Biochemist: The chemical problem here is a mixed surface. The target offers a greasy patch of strand residues, but acidic and basic side chains stand around it, so a binder has to bury oily groups without leaving those charges unanswered. The target is the TrkA C-terminal domain-containing protein from Actinomycetes, and the starting binder is a nanobody.

Target sequence: MGERVAHRVTGRMLDFIEFEDDYAMVKTRAPAEAVGMPLDQSRLRSKYGVTVVGVKRPGEGFSYATADTVINRGDVVILAGRTSEVERVADLT

Starting nanobody: QVQLQESGGGLVQPGGSLRLSCAASGFTSNILLMRWYRQAPGEEREFVAFIDIATQFTNYADSVKGRFTISRDNGKNTLYLQMNSLKPEDTAVYFCVAWDLSLRSSWGQGTQVTVSS

Co-folded model of the target and the binder:
Amino acid sequence: MGERVAHRVTGRMLDFIEFEDDYAMVKTRAPAEAVGMPLDQSRLRSKYGVTVVGVKRPGEGFSYATADTVINRGDVVILAGRTSEVERVADLT
Amino acid sequence: QVQLQESGGGLVQPGGSLRLSCAASGFTSNILLMRWYRQAPGEEREFVAFIDIATQFTNYADSVKGRFTISRDNGKNTLYLQMNSLKPEDTAVYFCVAWDLSLRSSWGQGTQVTVSS
């Protein structure tokens, strides 16, 4: 099915898509602990098992994240990973 | 924004193989995730396999694990599903689906796979 599930977790305008195979994607504010460094040096994957797959600068559209991408304060990111870990990280920000 | 077209379906005997293709066009640089789904007559659409474009992570439904392989052609925007050891239970319309950076889905029209003796 690939049913999209809109989570009204916080009433934000951010979207959450949950898949039936324990995988999810969410738009959320940039996690503070990943700001200011290249993504391959952040601890998001090793600590939470989530990957930043997209980044939106204020005033711009979304673009792919790469290992060299540096997240700035004020950025919106797309996180991907296991549903429970994506939810945890989205709730922390 | 993204247009998807499946091909490669057909009639095959049990134990046979097919390779499905999904050609993506349009704003393909915005694709985050691609999935194969299938739907048999009178049944709900069922997840088959996915690939995360950014990480190359793949996963499969238990019913196809070990028999099906999802892959992608770098730079050609084509998704494949190699289906081996096909069973009558695999008979379905197979759909290619993409999610973009806006978290919107785009669906192909589907390609019929029929496994029968």

Structural biologist: Number both chains sequentially, so nanobody positions don't follow an antibody scheme. On the target, I17, F19, M25, V53 and I78 form much of the greasy patch, with E20 and D21 on one side and K27 and R4 among the charges elsewhere. Everything we discuss is computed, not measured: the structures are predicted, and each swap's effect is inferred from how well the prediction model scores the interface. Whether any of these designs really binds is unknown.

Biochemist: Start with a pair, A54V in CDR2 and S102E in CDR3. The binder's A54 rests on the target's V53, while S102 makes little contact with K27. How would you classify the double variant's predicted affinity: enhanced, reduced or neutral?

Structural biologist: Enhanced, by prediction, so both swaps enter the template. V54 still covers V53 and now reaches Y64, and E102 forms a salt bridge with K27. A larger greasy side chain and a matched charge both plausibly help, but this trial can't divide the credit.

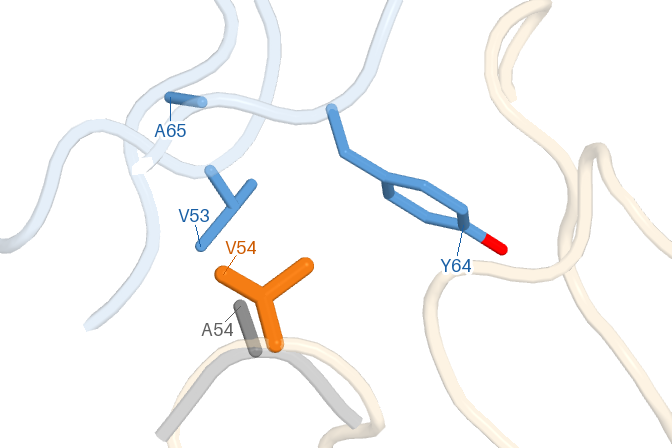
A54V on the binder, with the old side chain in gray, the new one in orange and target residues V53, Y64 and A65 in blue. Throughout, dashed lines are the polar contacts of just the one model drawn; the discussion ignores those that don't recur across predictions.

Biochemist: Next, T55I in CDR2 with L103D in CDR3. T55 touches the target's T51. L103 sits against D15, I17, M25 and I78, and its backbone hydrogen-bonds to R4. Would this pair make the predicted binder better?

Structural biologist: Probably not; it is predicted to be far worse, and the template stays as it was. The model doesn't place either new side chain reliably, so there are no new contacts to interpret. One likely factor is that L103D puts a charged group where a greasy one had met I17, M25 and I78, though T55I changed at the same time.

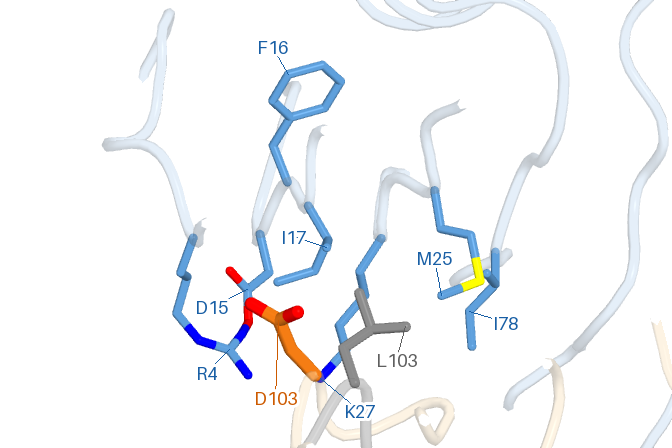
L103D laid onto the earlier design's pose, near target residues R4, D15, F16, I17, M25, K27 and I78.

Biochemist: Now a single swap in CDR3, L101F. L101 lies against the target's F62 and S63. Does the larger ring strengthen the predicted hold on the target?

Structural biologist: Yes, predicted binding gets stronger, and F101 joins the template. It keeps F62 and S63 and adds Y64 and I78. The broader aromatic side chain probably covers more of the surface. Nearby, the backbone of E102 gains a hydrogen bond to R4, while W99 trades contact with M25 for contact with I17.

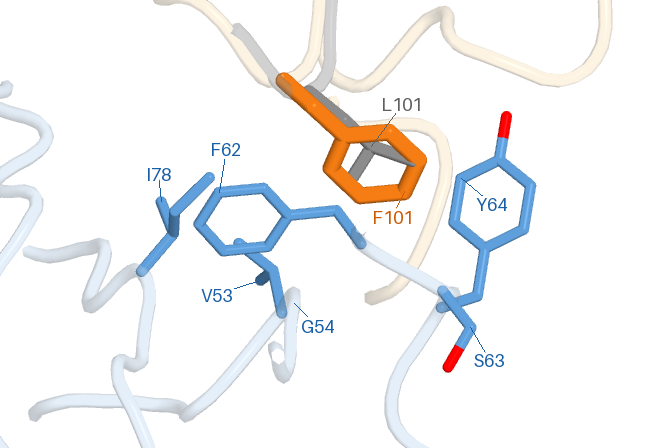
L101F on the binder, with target residues V53, G54, F62, S63, Y64 and I78.

Biochemist: In CDR1, L32 touches M25, V53, Y64 and I78. Give me a call on L32V, going by predicted binding: keep, cut or indifferent?

Structural biologist: Indifferent; predicted binding is flat, and the template keeps L32. V32 retains only M25 among those contacts, though F101 picks up G54. The contact losses alone would suggest a penalty, so they don't explain the result. A smaller greasy side chain seems to be tolerated.

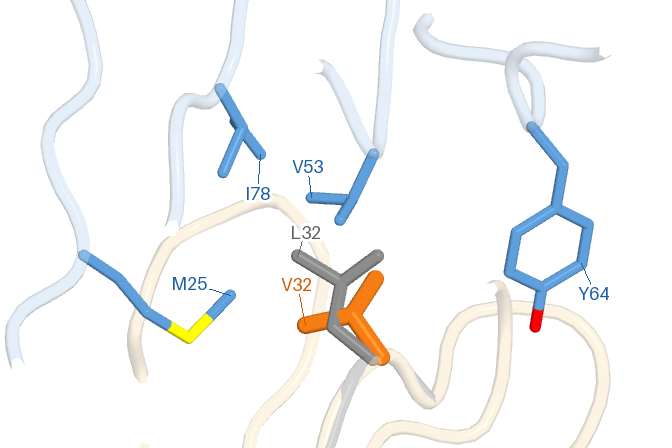
L32V on the binder, with target residues M25, V53, Y64 and I78.

Biochemist: D52 in CDR2 hydrogen-bonds to the target's Y23. Would you expect D52K to help the binder engage the target?

Structural biologist: No, it is predicted to hinder engagement, so D52 stays. K52 keeps the hydrogen bond and also lies against Y23, but the neighbors suffer: L32 loses M25, V54 loses V53 and T55 loses T51. The longer side chain may disturb how the adjacent residues settle.

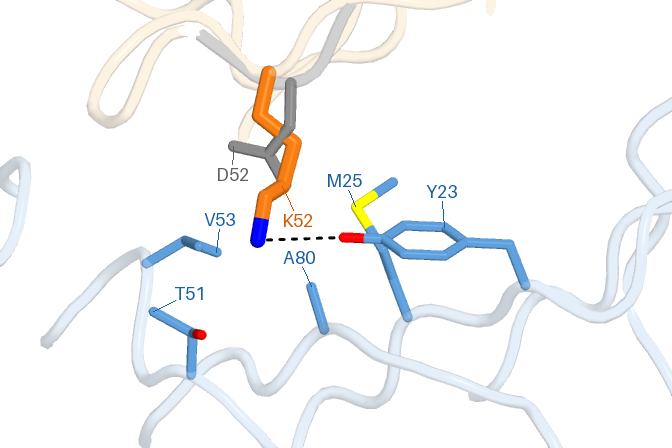
D52K on the binder, with target residues Y23, M25, T51, V53 and A80.

Biochemist: Same position, different chemistry: D52N, together with I53V. D52 has that hydrogen bond to Y23, and I53 only grazes Y64. Will the target be bound less tightly in the prediction?

Structural biologist: No, more tightly, as predicted, and both swaps are carried forward. N52 keeps the hydrogen bond to Y23, and V53 still only grazes Y64. Elsewhere, L33 gains Y23 and W99 regains M25. N52 shows that the hydrogen bond doesn't need a charged side chain, but the contacts don't say which swap drives the gain.

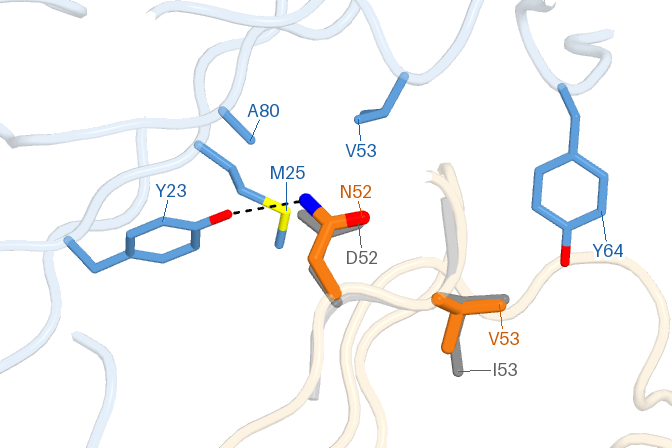
D52N and I53V on the binder, with target residues Y23, M25, V53, Y64 and A80.

Biochemist: Back to CDR3 for E102W with R104W. E102 holds the salt bridge to K27, and R104 has only a marginal contact with R4. Is the pair's predicted effect on affinity enhancing, reducing or neutral?

Structural biologist: Strongly reducing, according to the prediction; the template is unchanged. W102 spreads over F62, S63, Y64 and I78 and makes a backbone hydrogen bond to K27, while W104 touches K56 and F62. So there is plenty of new contact, but the salt bridge is gone, and Y37 loses its contacts with M1. Losing the charge match may contribute, but the two swaps can't be separated.

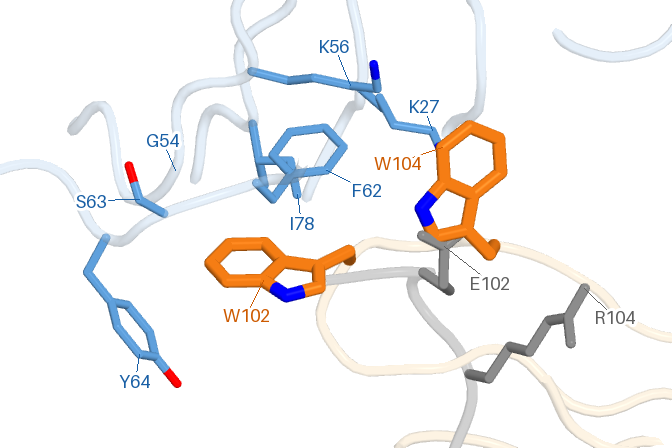
E102W and R104W on the binder, with target residues K27, G54, K56, F62, S63, Y64 and I78.

Biochemist: Then keep the charge and shorten the side chain: E102D, where E102 pairs with K27. Would that make the predicted binder better?

Structural biologist: Probably not; it looks unchanged in the prediction, and E102 remains. D102 still forms the salt bridge to K27, and its backbone hydrogen-bonds to R4. The preserved negative charge is the likely reason so little changes.

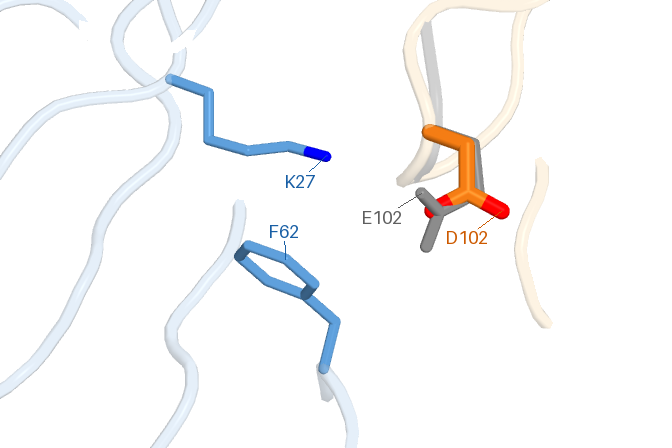
E102D on the binder, with target residues K27 and F62.

Biochemist: Return to L32, which touches M25, V53, Y64 and I78. Does L32Y strengthen the predicted hold?

Structural biologist: No, predicted binding gets much weaker, and L32 stays. Y32 still meets M25, V53 and I78, so its own contacts don't account for the size of the drop. W99 does lose I17, and L103 loses M25. Perhaps the bulkier, more polar side chain unsettles the greasy packing around it.

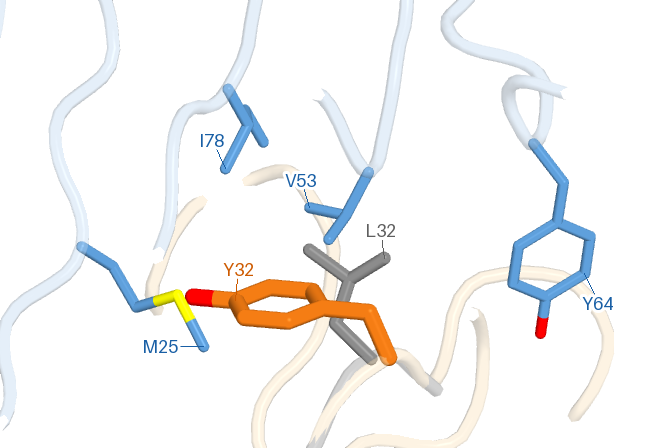
L32Y on the binder, with target residues M25, V53, Y64 and I78.

Biochemist: R35, in CDR1, lies on F19 and forms salt bridges with E20 and D21. What's your call on R35M by predicted binding: keep it, cut it, or indifferent?

Structural biologist: Cut; predicted binding worsens, and R35 is retained. M35 still covers F19 but can't pair with the two acids. N59 gains a hydrogen bond to D21, yet F47 and F50 lose contact with that residue. The missing positive charge is the simplest explanation.

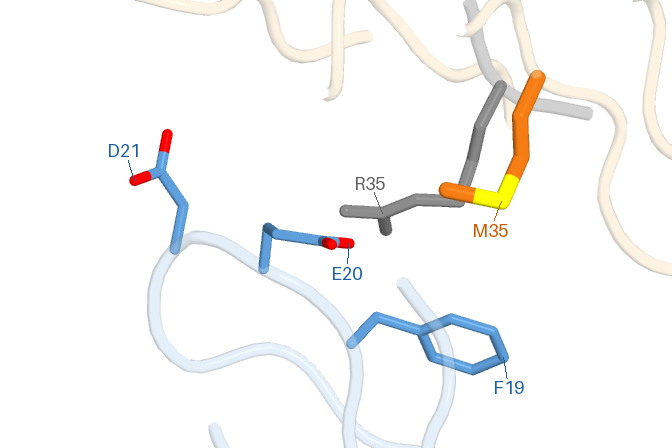
R35M on the binder, with target residues F19, E20 and D21.

Biochemist: Perhaps a polar replacement does better: R35Q, combined with V54T. R35 has those same contacts, and V54 touches V53 and Y64. Should this pair help the binder engage the target, by prediction?

Structural biologist: No, it is predicted to hinder engagement, and the template stands. Q35 keeps F19 but loses both salt bridges, while T54 retains V53 and Y64. N59 again reaches D21, and F47 and F50 again lose it. Polarity without charge doesn't appear to replace R35, though V54T may share the blame.

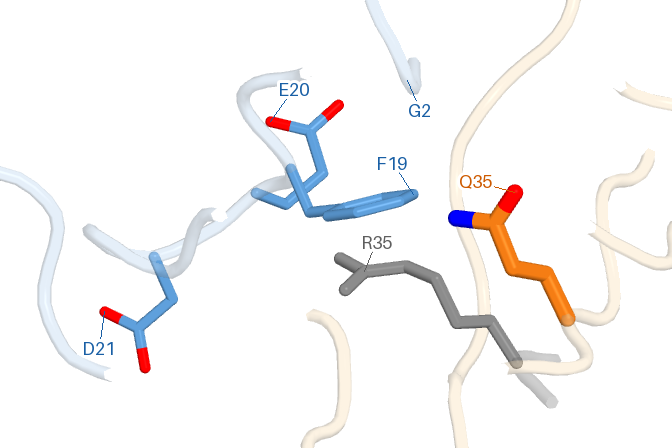
R35Q on the binder, with target residues G2, F19, E20 and D21.

Biochemist: What about L32K with R35W? That alters the greasy contacts of L32 with M25, V53, Y64 and I78, and R35's contact with F19 and salt bridges to E20 and D21. Is the target predicted to be bound less tightly?

Structural biologist: Yes, far less tightly in the prediction, so neither swap is kept. Neither new side chain has a trustworthy placement, so specific contacts can't be read. The pair puts a charge at a greasy position and removes one facing two acids, a plausible double mismatch whose parts remain unresolved.

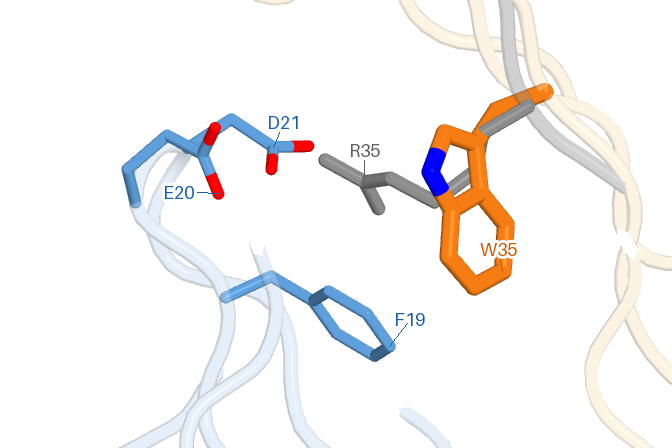
R35W laid onto the earlier design's pose, near target residues F19, E20 and D21.

Biochemist: Consider I31F with L103F. The backbone of I31 hydrogen-bonds to Y64; L103 touches D15, I17, M25 and I78, with its backbone bonded to R4. Would you classify the predicted affinity as enhanced, reduced or neutral?

Structural biologist: Neutral, as predicted, with no change to the template. F31 keeps the backbone hydrogen bond. F103 holds its earlier side-chain contacts and adds F16, V26 and K27, but the R4 bond disappears, Y37 loses M1 and W99 loses M25. Those gains and losses may offset one another.

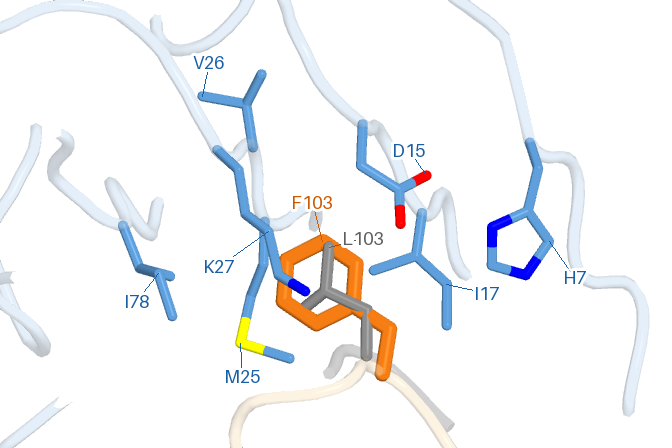
L103F on the binder, with target residues H7, D15, I17, M25, V26, K27 and I78.

Biochemist: Now S29T in CDR1 and F57H in CDR2. S29 uses its backbone to hydrogen-bond to Y64, and F57 lies against Y23. Does this pair make the predicted binder better?

Structural biologist: Probably not; the prediction looks unchanged, and the template keeps S29 and F57. T29 makes the same backbone bond, which depends little on the side chain. H57 has only slight contact with Y23, so the weakened aromatic contact carries no visible cost in this pair.

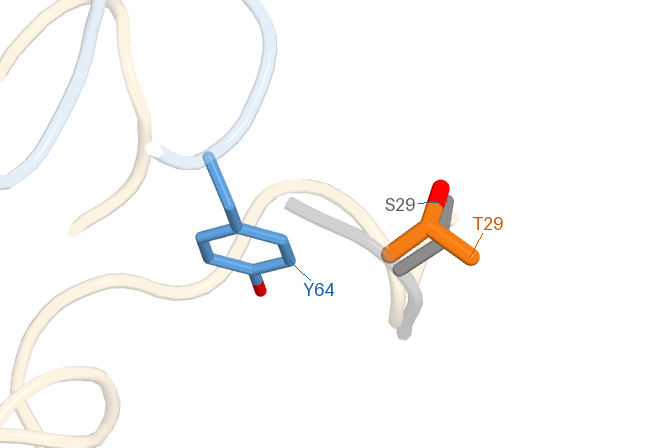
S29T on the binder, with target residue Y64.

Biochemist: Let's isolate L103F. L103 has the greasy contacts and the backbone bond to R4 described before. Does the swap alone strengthen predicted binding?

Structural biologist: No, predicted binding stays roughly where it was, and L103 remains. F103 again adds F16, V26 and K27 while losing the R4 bond. W99 gains E3 but loses M25, and Y37 again loses M1. The wider ring seems to trade contacts rather than add a net benefit.

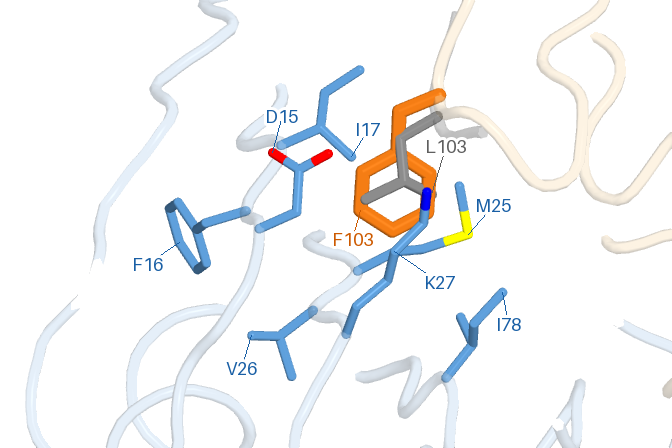
L103F on the binder, with target residues D15, F16, I17, M25, V26, K27 and I78.

Biochemist: And F101Y with L103I? F101 covers F62, S63, Y64 and I78; L103 covers D15, I17, M25 and I78 and bonds to R4 through its backbone. By predicted binding, keep, cut or indifferent?

Structural biologist: Cut; predicted binding worsens, and the template is unchanged. Y101 touches only K56 and F62. I103 keeps D15 and I17 and gains V26 and K27, but loses M25, I78 and the R4 bond. Reduced greasy contact is a reasonable explanation, though the pair doesn't show which swap matters more.

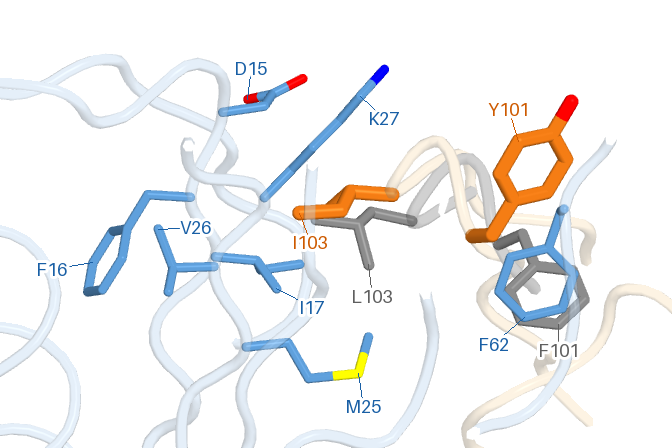
L103I and F101Y on the binder, with target residues D15, F16, I17, M25, V26, K27 and F62.

Biochemist: Which design stands at the end?

Structural biologist: The template carrying A54V, S102E, L101F, D52N and I53V. It is predicted to be far better than the starting nanobody, with a confidently modelled interface.

Final nanobody: QVQLQESGGGLVQPGGSLRLSCAASGFTSNILLMRWYRQAPGEEREFVAFINVVTQFTNYADSVKGRFTISRDNGKNTLYLQMNSLKPEDTAVYFCVAWDFELRSSWGQGTQVTVSS

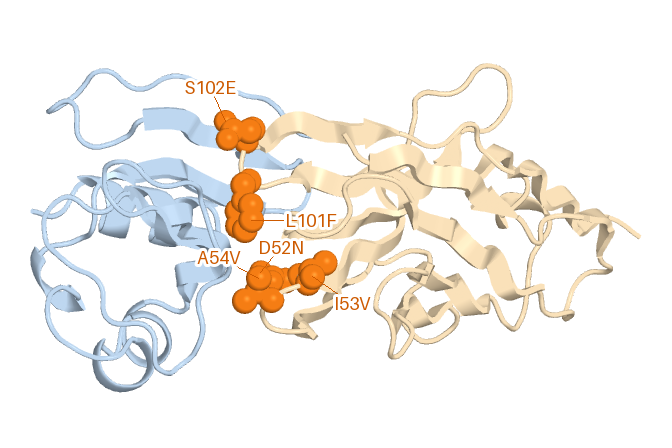
The whole final complex, with the target in pale blue, the binder in pale orange and the side chains that differ from the start as orange spheres.

Biochemist: So what does this target want from a binder?

Structural biologist: The predictions favor greasy side chains over the central patch and charges matched to its surroundings. At 32, keep L or V; Y is predicted to be much worse, and K fails in a pair. At 103, L and F score alike, while D and I appear only in losing pairs. At 101, F is favored over L, and Y is doubtful. W99 and L33 also cover the patch in the final model, but neither was varied.

Biochemist: And the polar positions?

Structural biologist: Keep R35 facing E20 and D21: M alone is predicted to weaken binding, and the pairs containing Q or W also lose. Keep a negative charge at 102 facing K27, where E and D look equivalent. At 52, N suits the contact with Y23 and K is disfavored, though N's gain came with I53V. V54 is a sensible choice beside V53 and Y64, but its benefit was never isolated. Positions 29, 31 and 57 look more forgiving in the swaps tried. Above all, avoid trading a matched charge for bulk, or placing a charge in the greasy patch; extra contact alone doesn't guarantee a better prediction.